# Designing a minibinder against a peptidylprolyl isomerase

The target is a peptidylprolyl isomerase from Pseudomonadota; the sequence may be one domain of it.

Target sequence: MKRIHHRHGLLLAVLLCGSGMLAGAQQAAEEAGGTGAVATGEAVALEAASPAVDPAGNPEASTGSAEAAQAPAPATTTVILATTMGEIHIALEVERAPVTAANFLRYVDAKRFDGMTFYRAHKVSEDGRYAIVQGGLQNRSDKVFKPIAHESPRQTGLSHVDGAISMAREAPGTATADFFIVVGDLVSMDGTPDGSDPGYAVFGRVVQGMDVVRAMLELPRSPEARHPAMKGQMLAEPVKVLTARRAPGQ

Starting binder, a minibinder of 89 residues: MIEKVREFLERGDEFDYSEAKREVLEIIAEVDDDDLILRVLRRYYRILKSITGDPEEAESRFYSVLLKYPGSGDPEFKRAVSEMLEEER

Predicted starting complex, target first:
Amino acid sequence: MKRIHHRHGLLLAVLLCGSGMLAGAQQAAEEAGGTGAVATGEAVALEAASPAVDPAGNPEASTGSAEAAQAPAPATTTVILATTMGEIHIALEVERAPVTAANFLRYVDAKRFDGMTFYRAHKVSEDGRYAIVQGGLQNRSDKVFKPIAHESPRQTGLSHVDGAISMAREAPGTATADFFIVVGDLVSMDGTPDGSDPGYAVFGRVVQGMDVVRAMLELPRSPEARHPAMKGQMLAEPVKVLTARRAPGQ
Amino acid sequence: MIEKVREFLERGDEFDYSEAKREVLEIIAEVDDDDLILRVLRRYYRILKSITGDPEEAESRFYSVLLKYPGSGDPEFKRAVSEMLEEER
Repeated sequence: MKRIHHRHGLLLAVLLCGSGMLAGAQQAAEEAGGTGAVATGEAVALEAASPAVDPAGNPEASTGSAEAAQAPAPATTTVILATTMGEIHIALEVERAPVTAANFLRYVDAKRFDGMTFYRAHKVSEDGRYAIVQGGLQNRSDKVFKPIAHESPRQTGLSHVDGAISMAREAPGTATADFFIVVGDLVSMDGTPDGSDPGYAVFGRVVQGMDVVRAMLELPRSPEARHPAMKGQMLAEPVKVLTARRAPGQ
Repeated sequence: MIEKVREFLERGDEFDYSEAKREVLEIIAEVDDDDLILRVLRRYYRILKSITGDPEEAESRFYSVLLKYPGSGDPEFKRAVSEMLEEER
């Protein structure tokens, strides 16, 4: 269906990155396909095979018994998003999702996330128990680095549980700078066991500030997103991220 | 697509989870009719309850798929889904 609500030469390439693709109706990607974009015929990073499932054990070393020691938890790096509504602290899975976590850190360290927004809040359930909040650079080609290789939940062992942070993208291997935070468990976003649906690349979890994320779900929506696909999802006043920084000592 | 929807709605209750998910996702991607999609979603939720035996797991899997339906952001459609789920609980 052609839609006539022109944005007048805009801009909008990014709104459909992430979950809920509007396959047949969308043509917003032209700006993302601009000139000089680095070629993509070749995968940049090797597929990241996660180590086998982490053994679950109980550390009982103080007794001197032969009890199995628990394996160390995978290392994380914490980033603090300072938003106009409060702080969100995110532990990034630098060992289990190294490509995706390093990508997020690239934007943090280059300060390219300073001034980004959370621009979409989708309460999938009416009561907000299942939702996503999406943010980033809205796929602006002048601010994004090259796309990254896809790290599926099947490979990483990570899952879209409450507070997970994951990459928005059109197709696998197209993720750049847009991401979403999950409210409630949305585990089918992990894809399928046979890999035919590679899911979305989970790369961390909110460890402080889910109250801020949930508050975004209650903010007014833009009335101008009248297209059925976008109805009720775009924030009327996007929430600004003033800075994104590694936590002290990270 | 109409035949695929009819088959999904009329098929017996024995479903493989991966099969049911795949069929619903295909229907959601092609059908732009909120009333028809709501019927498909009701069927899917019943299948999920049967397969999981756990209402909370069924809801999680249900909403994960609903997220991908373009109409899921519409407040009127959300209310219809909420009412449907109350009837099915």

Every structure described here, and every gain, loss or absence of change, is a computed estimate and not a measurement.

## 1. E59→K, S72→T, D74→S

Trial 1 makes three substitutions in the starting design: E59→K in helix 4, and S72→T and D74→S in the loop that follows it. Together they make a poorer predicted binder, so the starting design remains the working design.

In the starting design, E59 forms a salt bridge with target R129 and rests against target Y130. K59 instead places a positive charge close to R129, and this repulsion is a likely part of the loss. The loop changes too: S72 gives up its H-bond to target H122, with T72 making only light contact there, and D74 loses its salt bridge with target K231. The three effects cannot be separated.

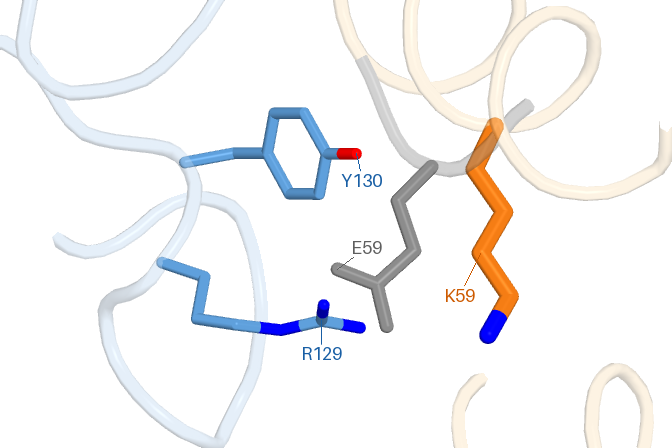
Close-up of E59→K, with the old side chain in gray, the new one in orange and target residues R129 and Y130 in blue. These views use one predicted model apiece and draw its polar contacts as dashes; some don't hold up in repeat predictions, and the text doesn't count them.

## 2. E57→K

Trial 2 makes one substitution, E57→K, in helix 4. Predicted binding is unchanged, and the substitution is not carried forward.

E57 has no steady contact with the target, and neither does K57. The modelled pose shifts somewhat, but reversing the charge here breaks no contact and makes none. The likely reason for the flat result is simply that this side chain lies away from the interface.

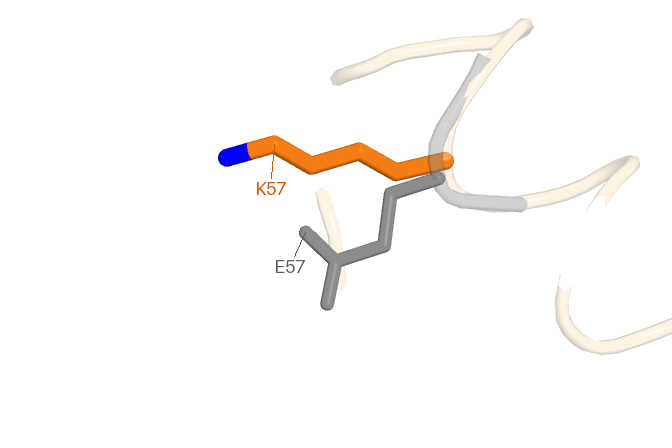
Close-up of E57→K, with the old binder laid onto the new pose; no target residue is close enough to be drawn.

## 3. Y17→A, E57→K

Trial 3 combines Y17→A in helix 2 with E57→K in helix 4. The pair is predicted to improve binding, and both substitutions enter the working design.

In the working design so far, Y17 makes an H-bond to target S188. A17 has no steady contact at all, so the gain comes despite a lost H-bond. K57 again touches nothing, and it made no difference alone in trial 2, so the improvement goes with A17. The contacts do not show why. One inference is that the much smaller side chain lets the binder settle into its shifted pose with less crowding.

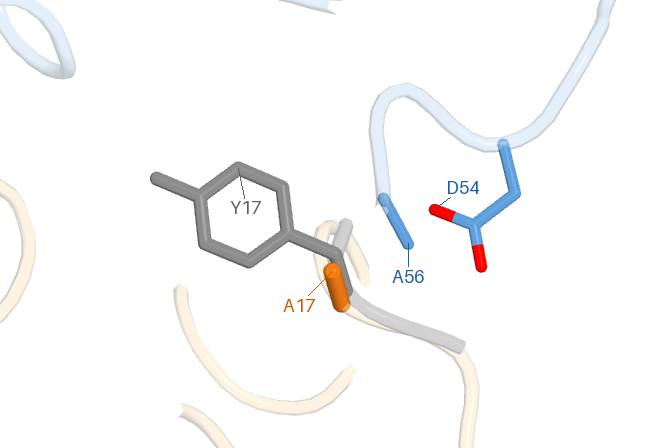
Close-up of Y17→A, with the old binder laid onto the new pose and target residues D54 and A56 drawn.

## 4. Y63→H, R79→L

Trial 4 changes Y63→H in helix 4 and R79→L in helix 5. The modelled interaction gets weaker, and the working design stays as it was.

Y63 lies against target V124, S125 and Y130, and H63 keeps all three neighbors. The clearer change is at position 79, where R79 forms a salt bridge with target E126 and L79 only grazes it. S82, also in helix 5, loses its own H-bond to E126, while S60 gains contact with target D185. The loss probably owes something to leucine having no charge to offer E126, though a contribution from H63 cannot be excluded.

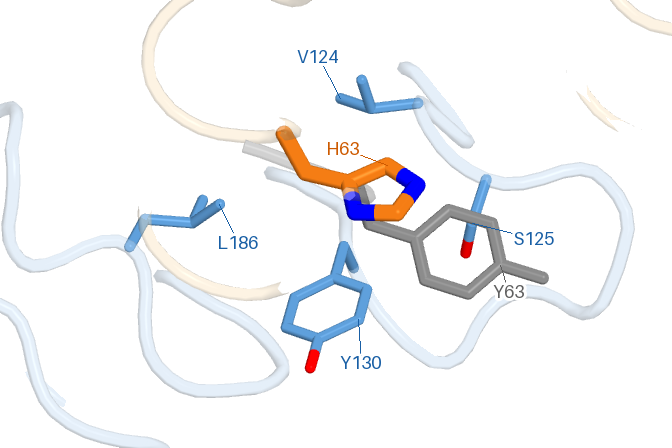
Close-up of Y63→H, with target residues V124, S125, Y130 and L186 drawn.

## 5. Y63→F, D74→S, E76→S

Trial 5 brings together Y63→F in helix 4, D74→S in the loop and E76→S at the start of helix 5. Predicted affinity is much lower, and none of the three is kept.

The contacts do not explain so large a drop. F63 lies against the same target residues as Y63 did: V124, S125 and Y130. D74 has only a light touch on target K231 in the working design, which S74 loses, and position 76 has no steady contact before or after. Phenylalanine lacks tyrosine's polar hydroxyl, which may matter here, but the trial does not isolate it.

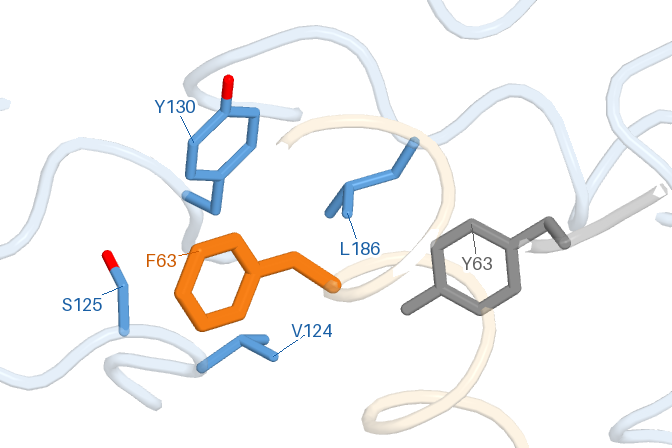
Close-up of Y63→F, with the old binder laid onto the new pose and target residues V124, S125, Y130 and L186 drawn.

## 6. S18→D, S60→T, Y63→L

Trial 6 substitutes S18→D in helix 2, and S60→T and Y63→L in helix 4. It is a far poorer predicted binder, and the working design does not change.

In the working design, S18 lightly touches target T192, S60 makes an H-bond to the backbone of target D185, and Y63 rests against V124, S125 and Y130. For the variant, the prediction does not settle on a trustworthy placement, so its new contacts cannot be read. Leucine does lack both the ring and the hydroxyl of tyrosine, a plausible handicap at position 63, but any of the three substitutions could be responsible.

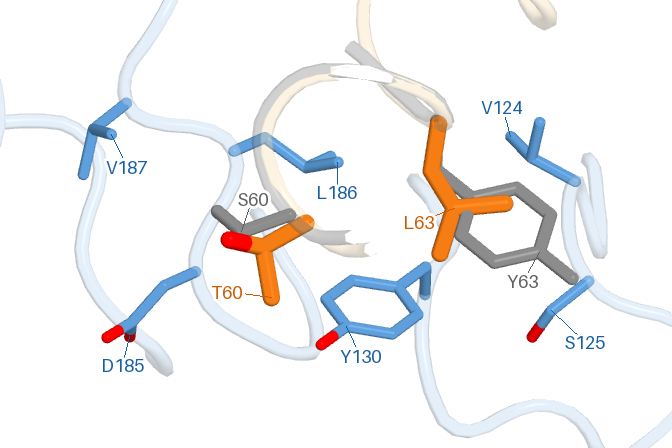
Close-up of Y63→L and S60→T, with the variant laid onto the earlier design's pose and target residues V124, S125, Y130, D185, L186 and V187 drawn.

## 7. K68→F

Trial 7 makes a single substitution, K68→F, near the end of helix 4. The modelled interaction gets stronger, and F68 joins the working design.

K68 only brushes target Y200, whereas F68 lies firmly against it. Binder K21, over in helix 2, also gains contact with target S188 as the pose shifts. Because nothing else was changed, the gain belongs to this substitution. The likely reason is that an aromatic, nonpolar side chain suits the aromatic ring of Y200 better than a charged, flexible lysine does.

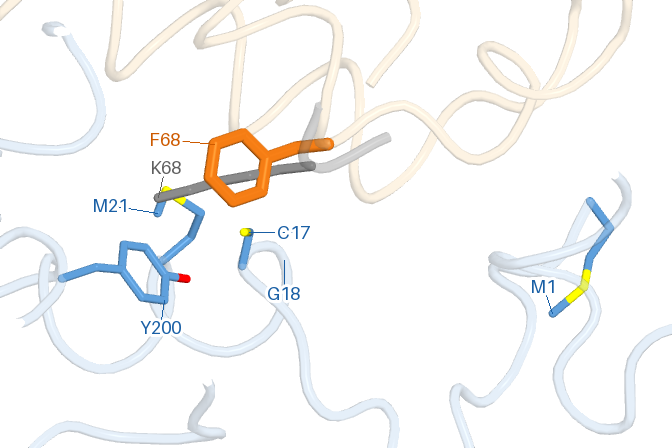
Close-up of K68→F, with target residues M1, C17, G18, M21 and Y200 drawn.

## 8. K21→R, S60→K, F68→G

Trial 8 changes K21→R in helix 2, and S60→K and F68→G in helix 4. Binding is predicted to be greatly impaired, and the working design stands.

K21 forms a salt bridge with target D197 and an H-bond to the backbone of S188; R21 keeps only its packing against S188. K60 exchanges an H-bond to the backbone of D185 for a salt bridge with that residue. G68 has no side chain to set against Y200, so the contact made by F68 disappears. Nearby, S64 loses its H-bonds to the backbone of target V187 and S188. The missing aromatic ring probably contributes, but the trial does not divide the loss among the three.

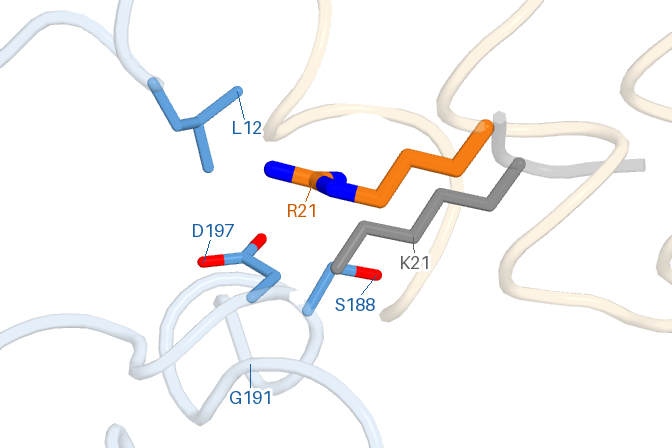
Close-up of K21→R, with target residues L12, S188, G191 and D197 drawn.

## 9. E30→R

Trial 9 tests E30→R, toward the far end of helix 2. It leaves predicted binding about where it was, and E30 stays in the working design.

Neither E30 nor R30 has a steady contact with the target. The pose shifts slightly, and binder D32 comes to rest against target R3, with no predicted benefit. As at position 57, a reversed charge probably matters little where the side chain does not reach the target.

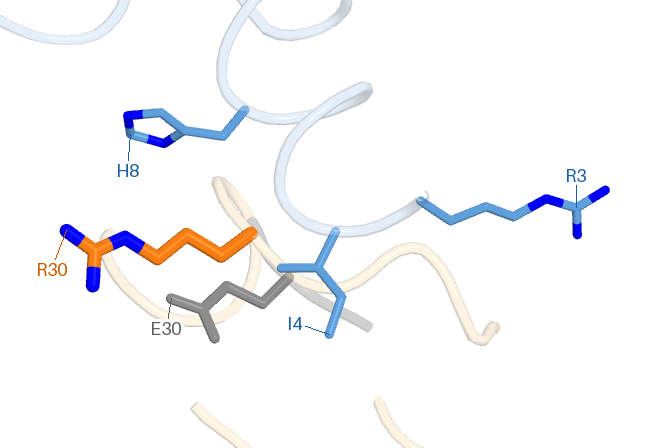
Close-up of E30→R, with target residues R3, I4 and H8 drawn.

## 10. S64→Y, P70→F, S72→Y

Trial 10 introduces three aromatic residues: S64→Y in helix 4, and P70→F and S72→Y in the loop after it. The result is a much poorer predicted binder, and all three are dropped.

S64 sits close to target L186 and S188 and makes H-bonds to the backbone of L186, V187 and S188. Y64 loses those H-bonds and lies against S188 and M189 instead. F70 keeps P70's contact with target A229 and adds H6, while Y72 trades an H-bond to H122 for one to the backbone of V124. Elsewhere, F68 leaves Y200. A likely reason is that tyrosine is too bulky for the close fit at position 64, although the loop substitutions may share the blame.

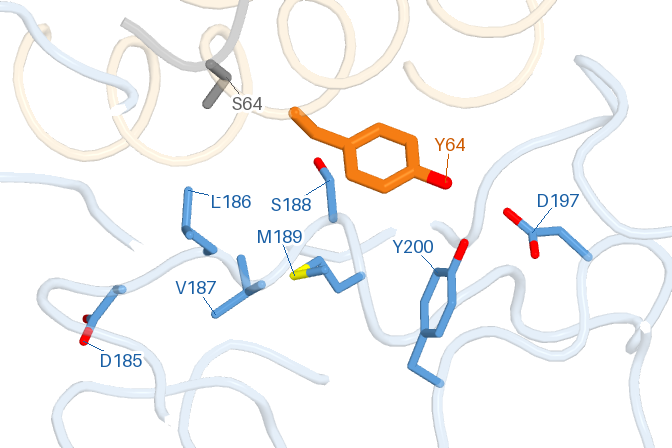
Close-up of S64→Y, with target residues D185, L186, V187, S188, M189, D197 and Y200 drawn.

## 11. L67→S, S82→N

Trial 11 pairs L67→S in helix 4 with S82→N in helix 5. Predicted binding is reduced, and the working design keeps L67 and S82.

L67 is buried against target H122, V124, I132 and M189, and S67 retains only V124. At position 82, asparagine makes the same H-bond to target E126 that serine did. The contacts therefore point to position 67, where a small polar side chain probably cannot replace leucine's nonpolar bulk.

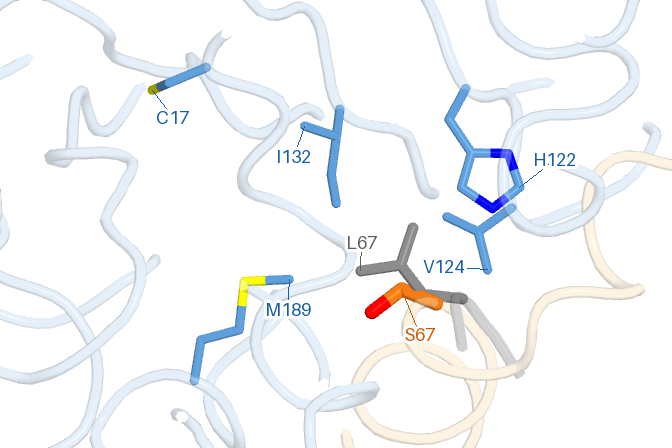
Close-up of L67→S, with target residues C17, H122, V124, I132 and M189 drawn.

## 12. E56→L, S64→Q, S82→R

Trial 12 combines E56→L and S64→Q in helix 4 with S82→R in helix 5. Predicted affinity falls sharply, and the working design is unchanged.

E56 had only light contact with target Y130, and L56 has none that is steady. Q64 still touches L186 and makes an H-bond to S188, but loses the H-bonds S64 made to the target's backbone. R82 lies against E126 without the H-bond that S82 made. K21 and F68 also lose their contacts with S188 and Y200. Glutamine's extra length may disturb the close fit around position 64, but the contributions remain mixed.

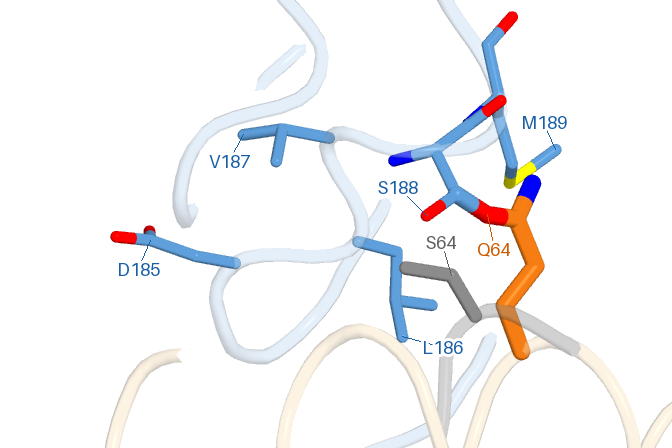
Close-up of S64→Q, with target residues D185, L186, V187, S188 and M189 drawn.

## 13. K21→H, E30→R, L66→Y

Trial 13 substitutes K21→H and E30→R in helix 2, and L66→Y in helix 4. It is a better predicted binder, and all three become part of the working design.

K21 held target D197 through a salt bridge and S188 through an H-bond to its backbone. H21 lies against S188, T192 and D197, and makes an H-bond to D197. Its neighbor S18 gains an H-bond to the backbone of target D194. Y66 stays against V124, as L66 did, and R30 still touches nothing. Since E30→R was neutral alone in trial 9, the gain more likely comes from H21, Y66 or both. Each has a ring that can pack while keeping some polar character.

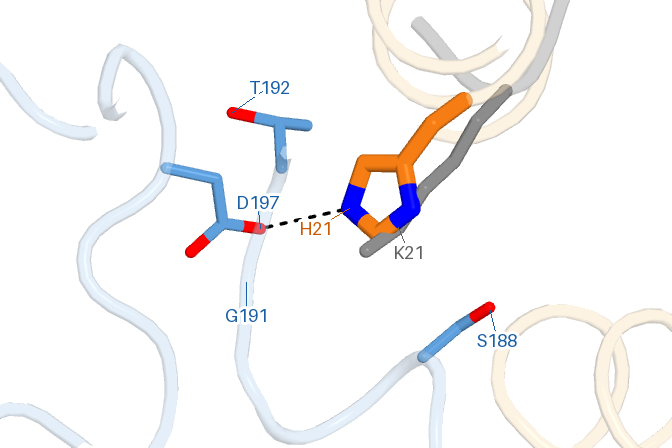
Close-up of K21→H, with target residues S188, G191, T192 and D197 drawn.

## 14. S64→G, G73→S, S82→A

Trial 14 changes S64→G in helix 4, G73→S in the loop and S82→A in helix 5. Predicted binding holds level, and the working design is kept.

G64 loses the H-bonds of S64 and only skims L186, S188 and M189. A82 likewise gives up the H-bond to E126. In partial exchange, S73 makes an H-bond to target Q233, and L67 gains contact with L186. These gains may offset the losses. Unlike tyrosine or glutamine, glycine adds no bulk at position 64, which may be why it is tolerated in this combination.

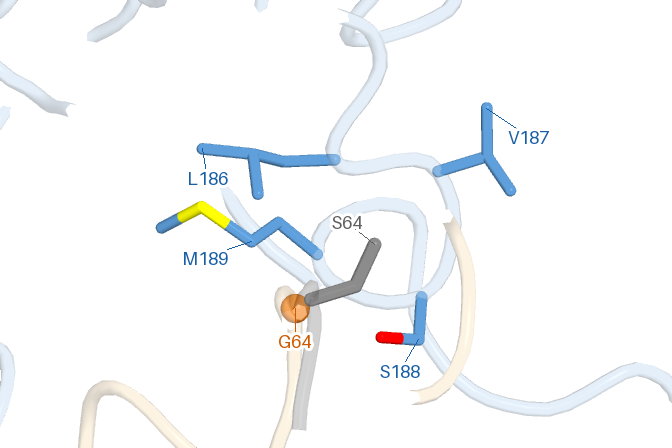
Close-up of S64→G, with target residues L186, V187, S188 and M189 drawn.

## 15. E59→K, K78→H, R79→K

Trial 15 returns to E59→K in helix 4 and adds K78→H and R79→K in helix 5. Together they are predicted to impair binding, and none is carried forward.

As in trial 1, K59 replaces a salt bridge with a like charge close to target R129. H78 remains well engaged, touching V124, S125 and E126. K79 keeps a positive charge but only grazes E126, where R79 formed a salt bridge. Repulsion at R129 and the weaker hold on E126 are both plausible causes.

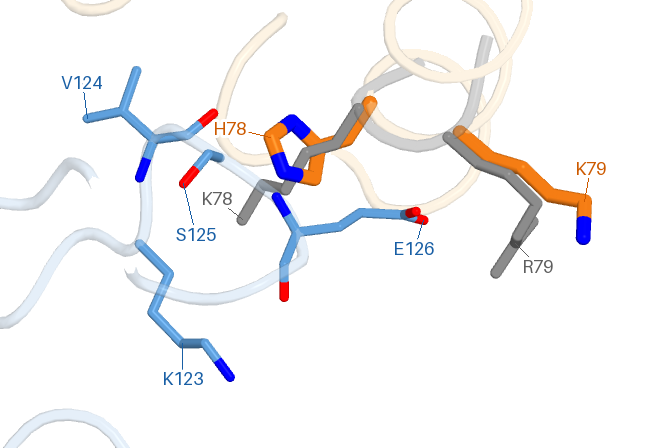
Close-up of K78→H and R79→K, with target residues K123, V124, S125 and E126 drawn.

## 16. E56→Q, E59→L

Trial 16 makes two substitutions in helix 4, E56→Q and E59→L. The pair makes no real difference to predicted binding, and the working design retains both glutamates.

Q56 has the same light contact with target Y130 as E56. L59 loses the salt bridge with R129 and touches Y130 only lightly, yet no cost appears. Set beside the two trials with K59, this suggests that the harm there comes less from losing the salt bridge than from bringing a positive charge up to R129.

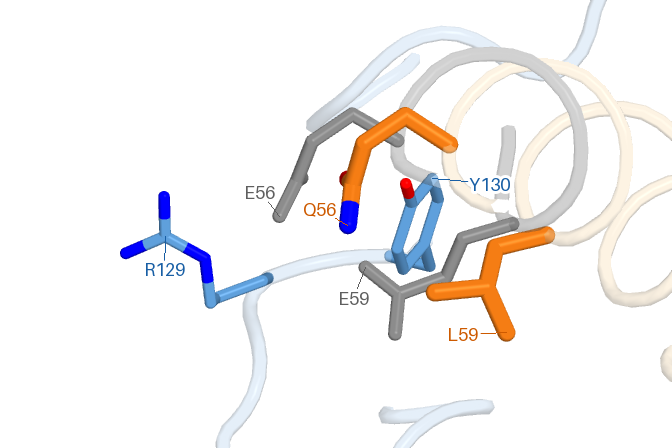
Close-up of E59→L and E56→Q, with target residues R129 and Y130 drawn.

## 17. R61→M

Trial 17 tests R61→M in helix 4. Predicted affinity stays about the same, and R61 remains.

R61 lies at the edge of the interface, in slight contact with target V187 and S188, and M61 touches the same two residues just as slightly. The charge is probably not being used here, so removing it costs little.

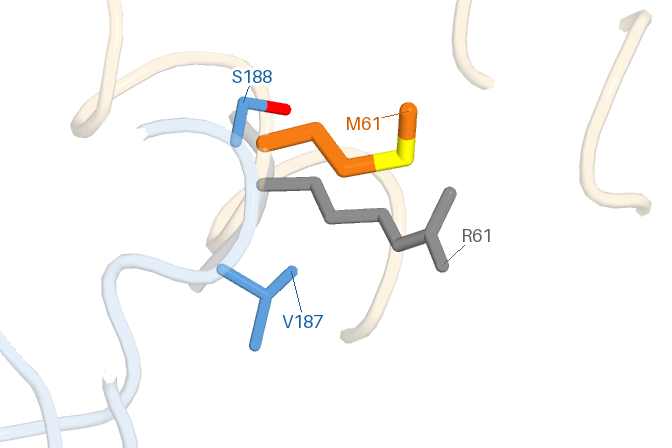
Close-up of R61→M, with target residues V187 and S188 drawn.

## 18. R22→F, Y66→Q

Trial 18 changes R22→F in helix 2 and Y66→Q in helix 4. The modelled interaction weakens, and the working design keeps R22 and Y66.

R22 forms a salt bridge with target D194 and an H-bond to S196. F22 lies against T192, S196 and D197 but has no charge to pair with D194, a likely source of the loss. S18 also loses its contacts with T192 and D194. Q66 makes only light contact with V124, where Y66 packed well, so both positions may contribute.

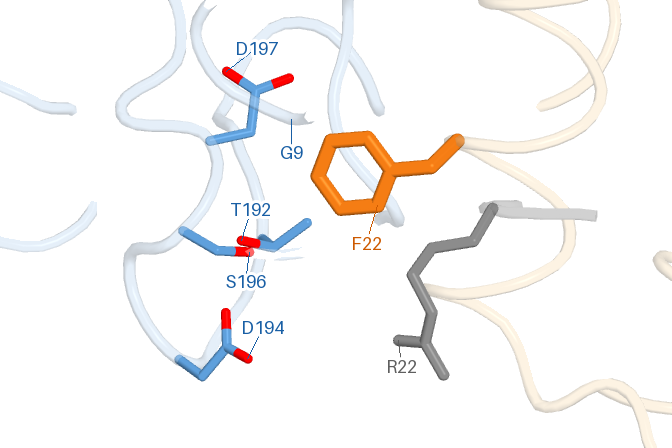
Close-up of R22→F, with target residues G9, T192, D194, S196 and D197 drawn.

## The best design

The best design is the one reached in trial 13. It carries Y17→A, K21→H, E30→R, E57→K, L66→Y and K68→F, and is a far better predicted binder than the starting design.

Best design: MIEKVREFLERGDEFDASEAHREVLEIIARVDDDDLILRVLRRYYRILKSITGDPEKAESRFYSVYLFYPGSGDPEFKRAVSEMLEEER

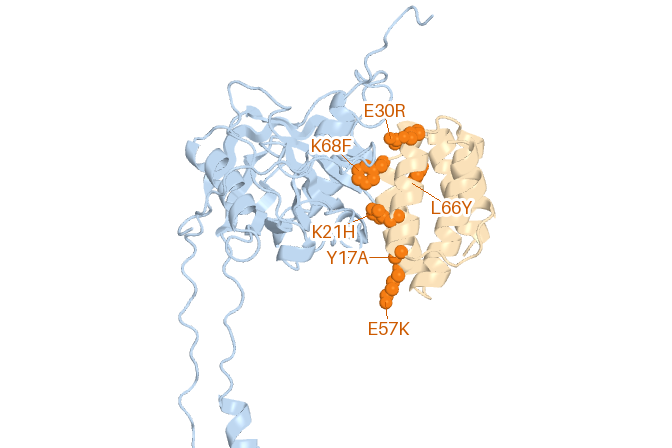
The whole final complex, with the target in pale blue, the binder in pale orange and the side chains that differ from the start shown as orange spheres.

## What this target wants from a binder

The predictions favor a helix 4 that combines nonpolar, aromatic and small side chains. Phenylalanine at 68, against target Y200, has the clearest support, because it was tested alone. Leucine suits 67, among V124 and M189. Tyrosine is the safest choice at 63, since histidine, phenylalanine and leucine all came with losses, though always in company. Position 64 favors a small residue: serine works and glycine was tolerated, while tyrosine and glutamine appeared in trials with large losses. Serine also looks safest at 60.

Near R129, avoid positive charge at 59. Glutamate and leucine are both acceptable there, but both trials with lysine lost ground.

In helix 2, the acidic stretch around D194 and D197 favors arginine at 22 and histidine at 21, with alanine at 17. The case for 21 is shared with tyrosine at 66, which arrived in the same trial.

In helix 5, arginine at 79 suits E126; leucine and lysine there both came with losses, again alongside other substitutions. Serine at 82 adds an H-bond to E126 that may be dispensable, as alanine was tolerated in a mixed trial. In the loop, serine at 72 keeps an H-bond to H122, and neither threonine nor tyrosine was part of an improvement.

Positions 30, 57 and 61 have little or no contact with the target, and changing each alone made no predicted difference. They leave room to adjust other properties of the binder. Retained contacts are not a guarantee, however: phenylalanine at 63 kept all of tyrosine's neighbors in a trial that still lost heavily.